Target, the crossover junction endodeoxyribonuclease RusA from Hyphomicrobiales (possibly a single domain): MLKLDLPFPPSVNGLYRNGGMKKGRHRTARYKAWVREASLCVGEVHRKAMSAYSLLIVLKRPDRRMRDLGNYEKAISDLLVSHGVVRDDSDCCSLMMKWHDAMDGAGMVSSPTGASCVVSECLVIVQQEPTDRSSLS

Starting antibody Fv: VH: QVQLVQSGAEVKKPGASVKLSCKASGYTFTDYAMNWVRQAPGQGLEWIGRINPRSGSTSYAQKFQGRATLTADESTSTAYMELSSLRSEDTAVYFCARGSDTYYNLYFDYWGQGTLVTVSS VL: DIQMTQSPSSLSASVGDRVTITCRASQSFNSLLNWYQQKPGKAPKLLIYAANRLHSGVPSRFSGSGSGTDFTLTISSLQPEDFATYYCQQEDDGRFTFGQGTKVEIK

Co-folded model of the target and the binder:
């Protein structure tokens, strides 16, 4: 079981933009900035290259706006793959996401370096599942 | 390696208060919320409340709001629960339990051995 | 507010039996469900978190399922060490409600 505290991810609709006069897709400034910040939260202890894993994502609600919870999964899964936390996002056996709506207390955690607090806006729990479920494909 | 060691059994009279301790070891005390749960003889489990030991922030079950007080001492890695205005129905084993993380507090992965509190005249 | 009702309150079973325990929440909006095992005179032990995720060191004969308001704990082949009381627990914004428990006894 691995636990990651991350900054609040961009929505799937906020990851790429279509250039007007340019062909193709480009990462948004918001997504690039998020990837840089989130990557600082991933250390060597997290790089287990898990296959057949379950994913639990708990998001601290940033405001009172109506938001589709499922829009916030893509950036997180891509980060886990890119850092070798998991082998491939197609190996995910179970996904659960929920809001944390309570505004009580600060979402502060220790940084990976230990001396300072980092505000947790998203908790990601990644767990290796038994391989016999994944081998039945 | 994670251990939660609780204070010894208490016998109290109705109307008194009790303060229980839970000493944590084998992990960074401030990285995990501390929960308190009680179990009356022959009964089920009842959540009392939790404390974030880094910020001191607390949440209580409605039944215990105003009677239970949770505190934590980072320097000794010790959590405390005080229950006031004791009644006979407060006779129970009181457990401390470590939350999944400091803030979200999703489940309890390690538990203390429990402390019996007996309230009798 | 939230009430957790377990069924049955108790059951008798033999070693090797498939045992199923259910837990029903009065509400299940934006919450998690966890399962604990408690033996007499001992602290509870986490079995399953988030409905179906086995905690470290829990035998694979334990499984959880369900969503919304209805959840199930299954023991696929009951072992002598599994005779205990089982509690479901609902988490909602870092607050908790336990079910009343299901006692599993030897037949």

The site is a face of β-strands bearing L56, V58, M96, K98 and L123, bordered by loops that include H100 to A106. Heavy CDR3 lies against V58, H100 and L123, while the light chain covers L56, M96 and K98. Binder residues carry the prefix H: or L:, target residues have none, and numbering is sequential along each chain. Every structure and change in binding described here is computed, not measured.

## Step 1: H:N105D

With H:N105D, predicted affinity for the target falls sharply. This CDR3 asparagine has no stable target contact, and the variant cannot be placed reliably, so the contacts leave the cost of the added charge unexplained.

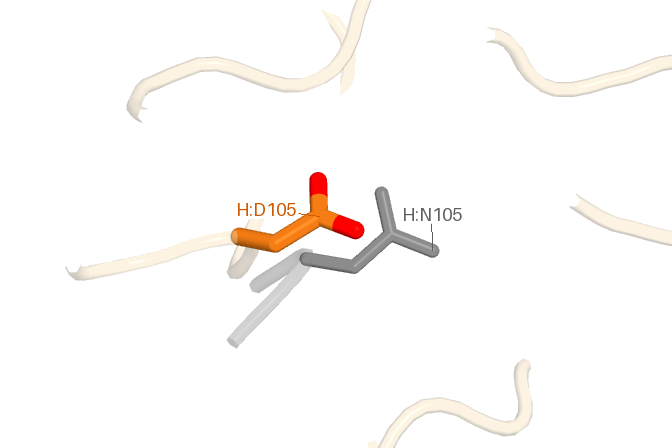
H:N105D is overlaid on the earlier pose, with the old side chain gray and the new orange; target residues, blue elsewhere, are too distant to appear. Here and below, any dashes link polar atoms that lie close in one sampled model; some don't hold up in repeat predictions, and the text doesn't count them.

## Step 2: L:F29Y + L:N30D

The predicted effect of L:F29Y + L:N30D is strongly unfavorable for binding. In CDR1, L:N30 rests on W99 and hydrogen-bonds to its backbone, whereas L:F29 has no lasting contact. Aspartate cannot donate a side-chain hydrogen bond, but without a credible pose neither substitution can be singled out.

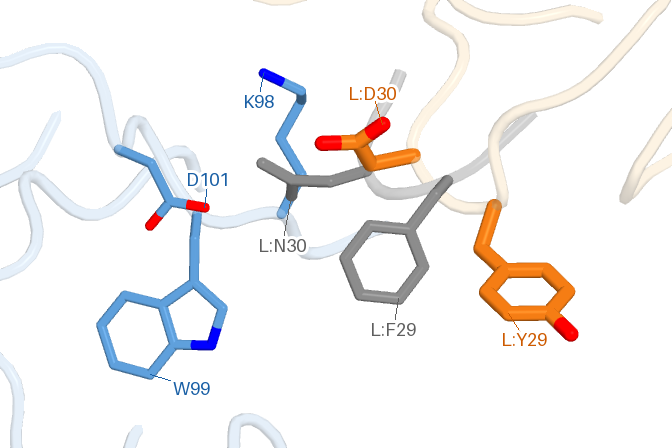
L:F29Y + L:N30D is overlaid on the earlier pose beside K98, W99 and D101.

## Step 3: L:E91D + L:D93E

With L:E91D + L:D93E, the modelled complex seems far more loosely bound. In CDR3, L:E91 forms a salt bridge with K98, and L:D93 bonds to the backbone of D101 despite their like charges. No dependable pose emerges. Both charges are conserved, so side-chain reach may matter at one or both positions.

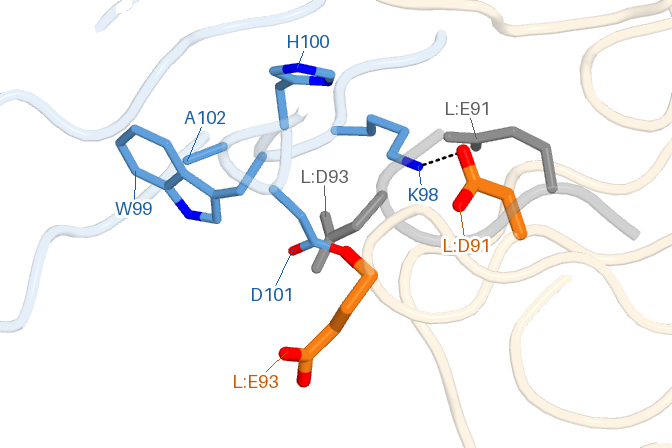
L:E91D + L:D93E is shown with K98, H100 and D101.

## Step 4: H:S57I + H:L106A

Given H:S57I + H:L106A, affinity is expected to drop steeply. H:S57 in CDR2 only grazes D104, while H:L106 in CDR3 sits against V58. Alanine could leave a hydrophobic gap there, although the pose is uncertain and the isoleucine may also contribute.

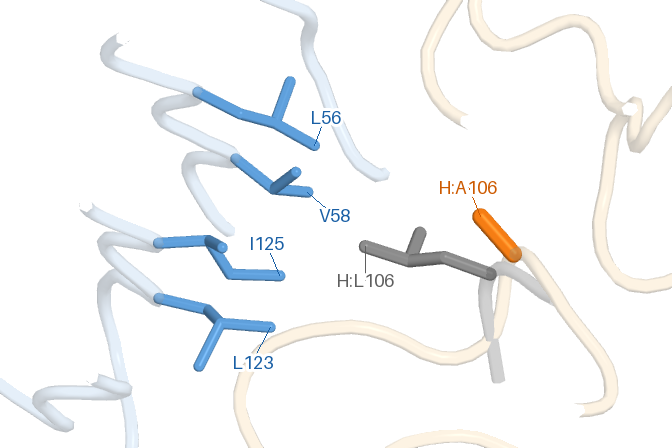
H:L106A is overlaid on the earlier pose near L56, V58 and L123.

## Step 5: H:Y103W + L:G94A

H:Y103W + L:G94A is computed to be highly unfavorable for binding. H:Y103 nestles among K60, H100, A106 and G107, and L:G94 brushes H100. Both substitutions add bulk to a CDR3 loop, so crowding is plausible, but there is no reliable pose to confirm it.

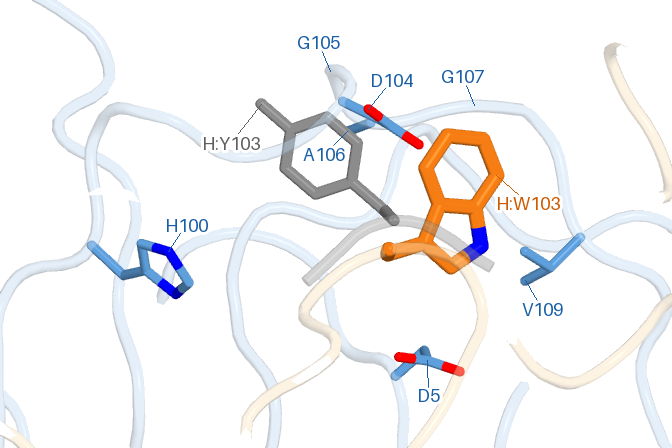
H:Y103W is shown with H100, A106 and G107.

## Step 6: H:N105D + L:R53F

With H:N105D + L:R53F, the predicted complex seems more tightly bound, and this becomes the current lead. In CDR2, L:R53 hydrogen-bonds to S54, S94 and the L55 backbone. Phenylalanine instead lies across these residues plus L56 and M96, a partly hydrophobic patch that probably suits a ring better than a charge. The pose shifts, breaking the salt bridge from H:R50 to D104. H:D105 makes no steady contact and was costly alone, so the gain points to L:F53.

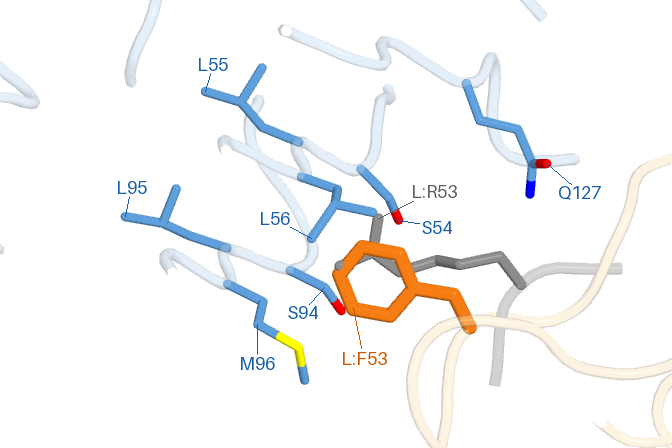
L:R53F is shown with S54, L55, L56, S94 and M96.

## Step 7: H:Y103R + L:H55D

Following H:Y103R + L:H55D, predicted affinity decreases greatly. In the current lead, H:Y103 contacts D104, G107, V109 and S120 and bonds to the backbones of M103 and M108. Arginine gains a salt bridge to D5 but leaves G107 and V109. In light CDR2, aspartate loses the packing of L:H55 against M1.

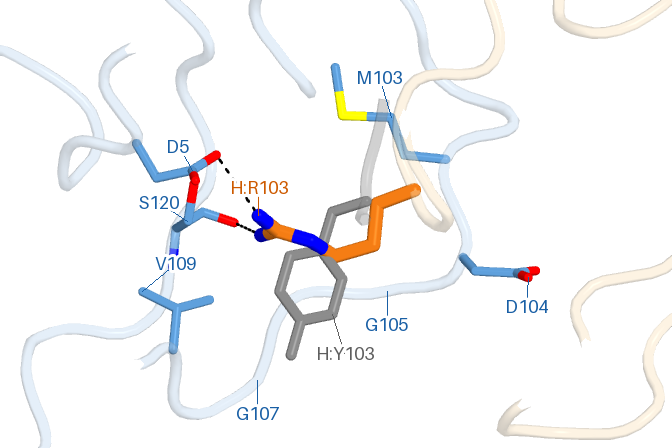
H:Y103R is shown with D5, G107, V109 and S120.

## Step 8: H:Y103R

On its own, H:Y103R has an unfavorable predicted effect on binding. The pose shifts and the D5 salt bridge appears again, apparently too little to replace the ring's packing on G107 and V109. The loss is milder than in step 7, suggesting that L:H55D carries a cost of its own.

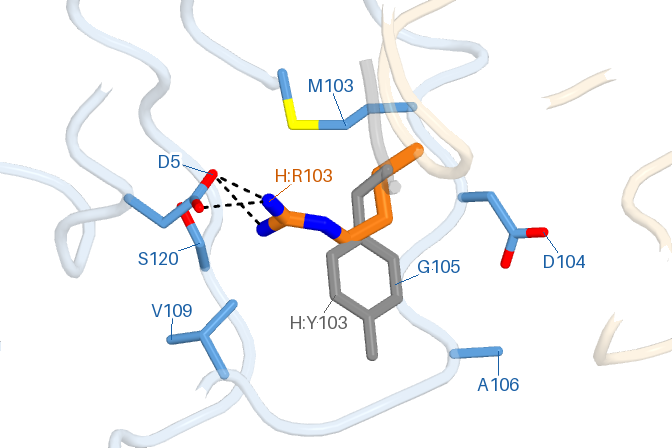
H:Y103R is shown with D5, D104 and V109.

## Step 9: H:Y103F + H:D109A

With H:Y103F + H:D109A, the modelled complex seems more tightly bound, and both substitutions are carried forward. Phenylalanine keeps the packing on G107 and V109, giving up the bonds to M103 and M108 for a backbone bond to K60. As the pose shifts, H:Y104 bonds to the C122 backbone and the H:D105 backbone to H100. The tyrosine hydroxyl seems dispensable. Position H:109 in CDR3 makes no stable contact either way, but the credit cannot be divided.

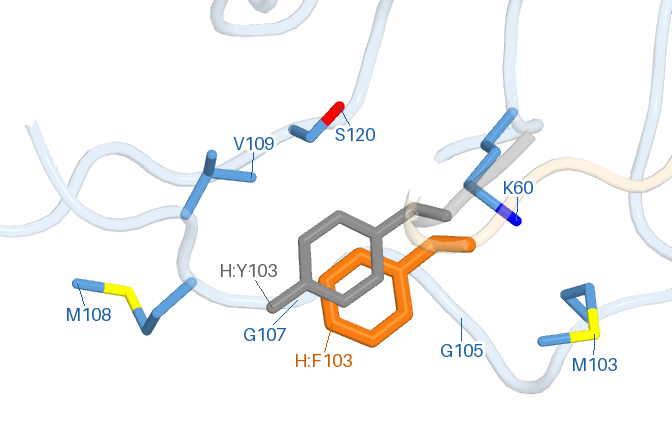
H:Y103F is shown with K60, G107 and V109.

## Step 10: L:N30E

Under L:N30E, affinity is expected to stay about the same, and the current lead stands. Glutamate remains against W99 and gains a salt bridge to R61 and a backbone bond to K98, but loses the bond to the W99 backbone. These changes may simply cancel.

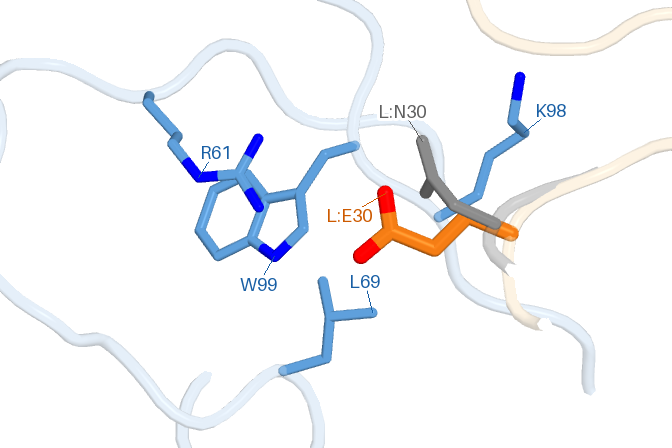
L:N30E is shown with R61, K98 and W99.

## Step 11: H:Y104L

The computed effect of H:Y104L is very unfavorable for binding. This CDR3 tyrosine packs against V58, K60, H100 and L123 and hydrogen-bonds to S120 and the C122 backbone. In a shifted pose, leucine retains much of the packing but loses V58 and the hydrogen bonds. The pocket appears to need a long ring with a polar tip.

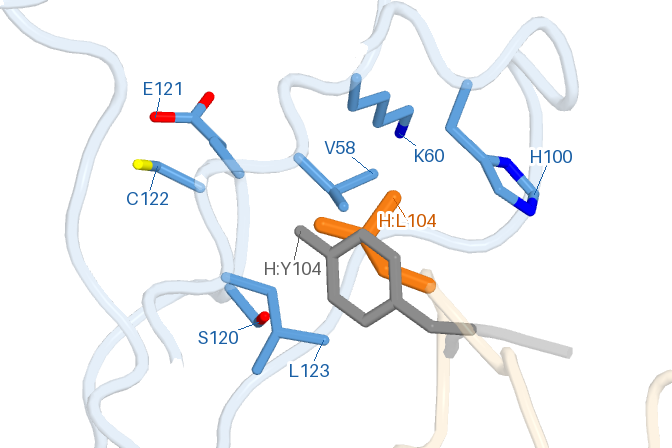
H:Y104L is shown with V58, H100, S120, C122 and L123.

## Step 12: H:T102P

With H:T102P, the predicted complex seems more tightly bound, giving a new current lead. Threonine only skims V109, and proline likewise V119, although L:N52 gains a hydrogen bond to S54 elsewhere. Local contacts explain little; proline may stiffen CDR3 just ahead of its aromatic residues.

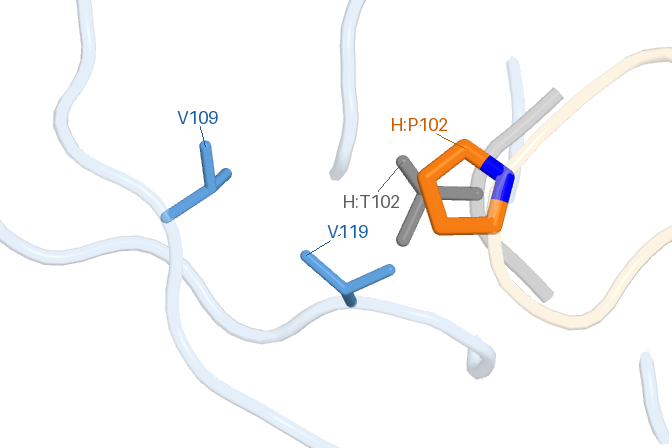
H:T102P is shown with V109 and V119.

## Step 13: H:D101F + H:Y104T

After H:D101F + H:Y104T, predicted affinity falls heavily. H:D101 in CDR3 forms a salt bridge with K3, and H:Y104 fills its pocket by V58 and L123. The variant adopts a different pose, with phenylalanine on L56, M96 and K98 and threonine scarcely touching the target. Losing either anchor could explain the move.

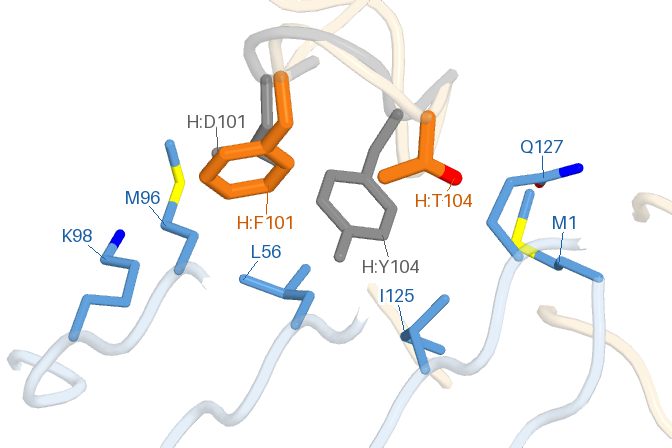
H:D101F + H:Y104T is shown near L56, M96, K98 and I125, with the old binder overlaid on the new pose.

## Step 14: H:R50W + L:Y49K

H:R50W + L:Y49K is predicted to be strongly unfavorable for binding. H:R50 in CDR2 lightly touches A102 and M103, while the framework residue L:Y49 rests on M1 and I125. The pose shifts, and neither replacement holds a contact. Lysine probably suits those hydrophobic neighbors poorly, though its effect is not isolated.

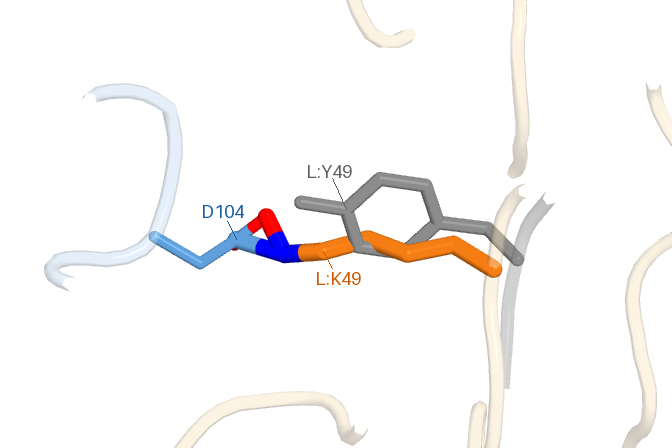
L:Y49K is shown with D104, with the old binder overlaid on the new pose.

## Step 15: H:L106E

With H:L106E, the modelled complex seems much more loosely bound. Leucine packs against V58 and H100, and the glutamate variant has no trustworthy pose. Burying a carboxylate is likely to be costly, and step 4 also fits a need for hydrophobic bulk here.

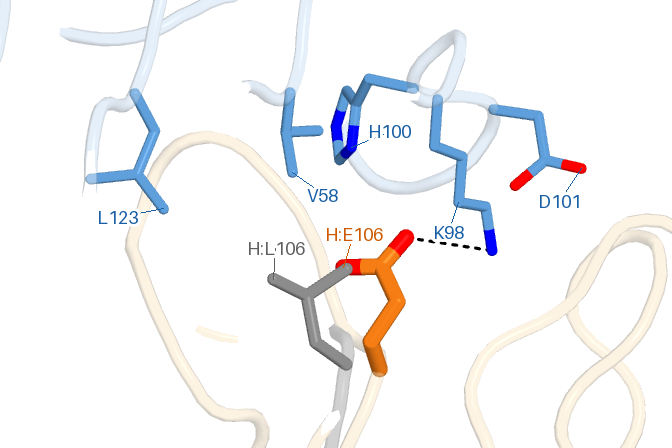
H:L106E is shown with V58, H100 and L123.

## Step 16: H:D105L + L:G94L

Given H:D105L + L:G94L, affinity is expected to decrease sharply. H:D105 bonds to H100 through its backbone, and L:G94 lies just against H100 and A102. The variant cannot be placed with confidence. As in step 5, a side chain at L:94 may crowd this loop, but again it is not tested alone.

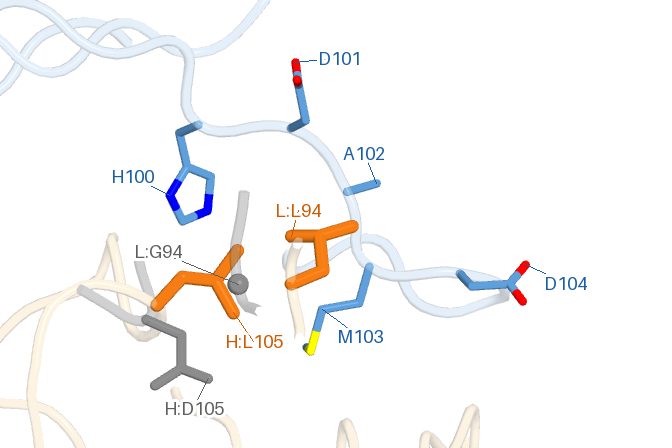
H:D105L + L:G94L is shown with H100, D101 and A102.

## Step 17: L:L54K

The predicted effect of L:L54K is about neutral for binding, and it is not retained. Both leucine and lysine at this CDR2 position bond to Q127 through the backbone, which probably explains the tolerance.

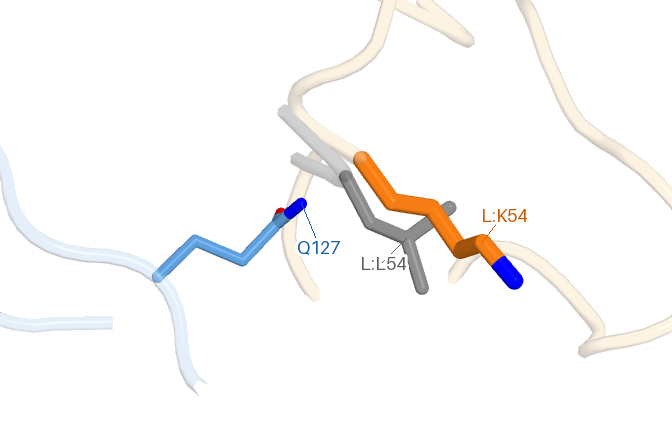
L:L54K is shown with Q127.

## The final design and the target's preferences

The best design overall is that of step 12, carrying H:T102P + H:Y103F + H:N105D + H:D109A + L:R53F. Its interface is modelled with confidence, and it is predicted to bind far more tightly than the start.

Final sequence: VH: QVQLVQSGAEVKKPGASVKLSCKASGYTFTDYAMNWVRQAPGQGLEWIGRINPRSGSTSYAQKFQGRATLTADESTSTAYMELSSLRSEDTAVYFCARGSDPFYDLYFAYWGQGTLVTVSS VL: DIQMTQSPSSLSASVGDRVTITCRASQSFNSLLNWYQQKPGKAPKLLIYAANFLHSGVPSRFSGSGSGTDFTLTISSLQPEDFATYYCQQEDDGRFTFGQGTKVEIK

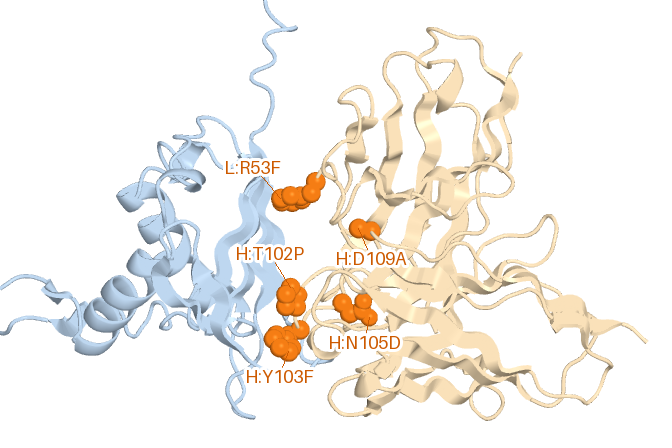
The final complex is shown with the target pale blue, the binder pale orange and the substituted side chains as orange spheres.

The predictions favor aromatic and hydrophobic packing across the strands: phenylalanine at L:53 over S54 to L56, tyrosine at H:104 with its hydrogen bonds near C122, and leucine at H:106 against V58 and H100. They also favor proline at H:102 and a ring at H:103, where phenylalanine suffices. On the weaker evidence of paired substitutions, they support keeping H:D101 opposite K3, L:E91 opposite K98, L:Y49 on M1 and I125, and glycine at L:94.

L:30 tolerates glutamate and L:54 lysine, without predicted gain. The changes to avoid are charges at H:103 or H:106, smaller side chains at H:104, and trading established packing for a new salt bridge.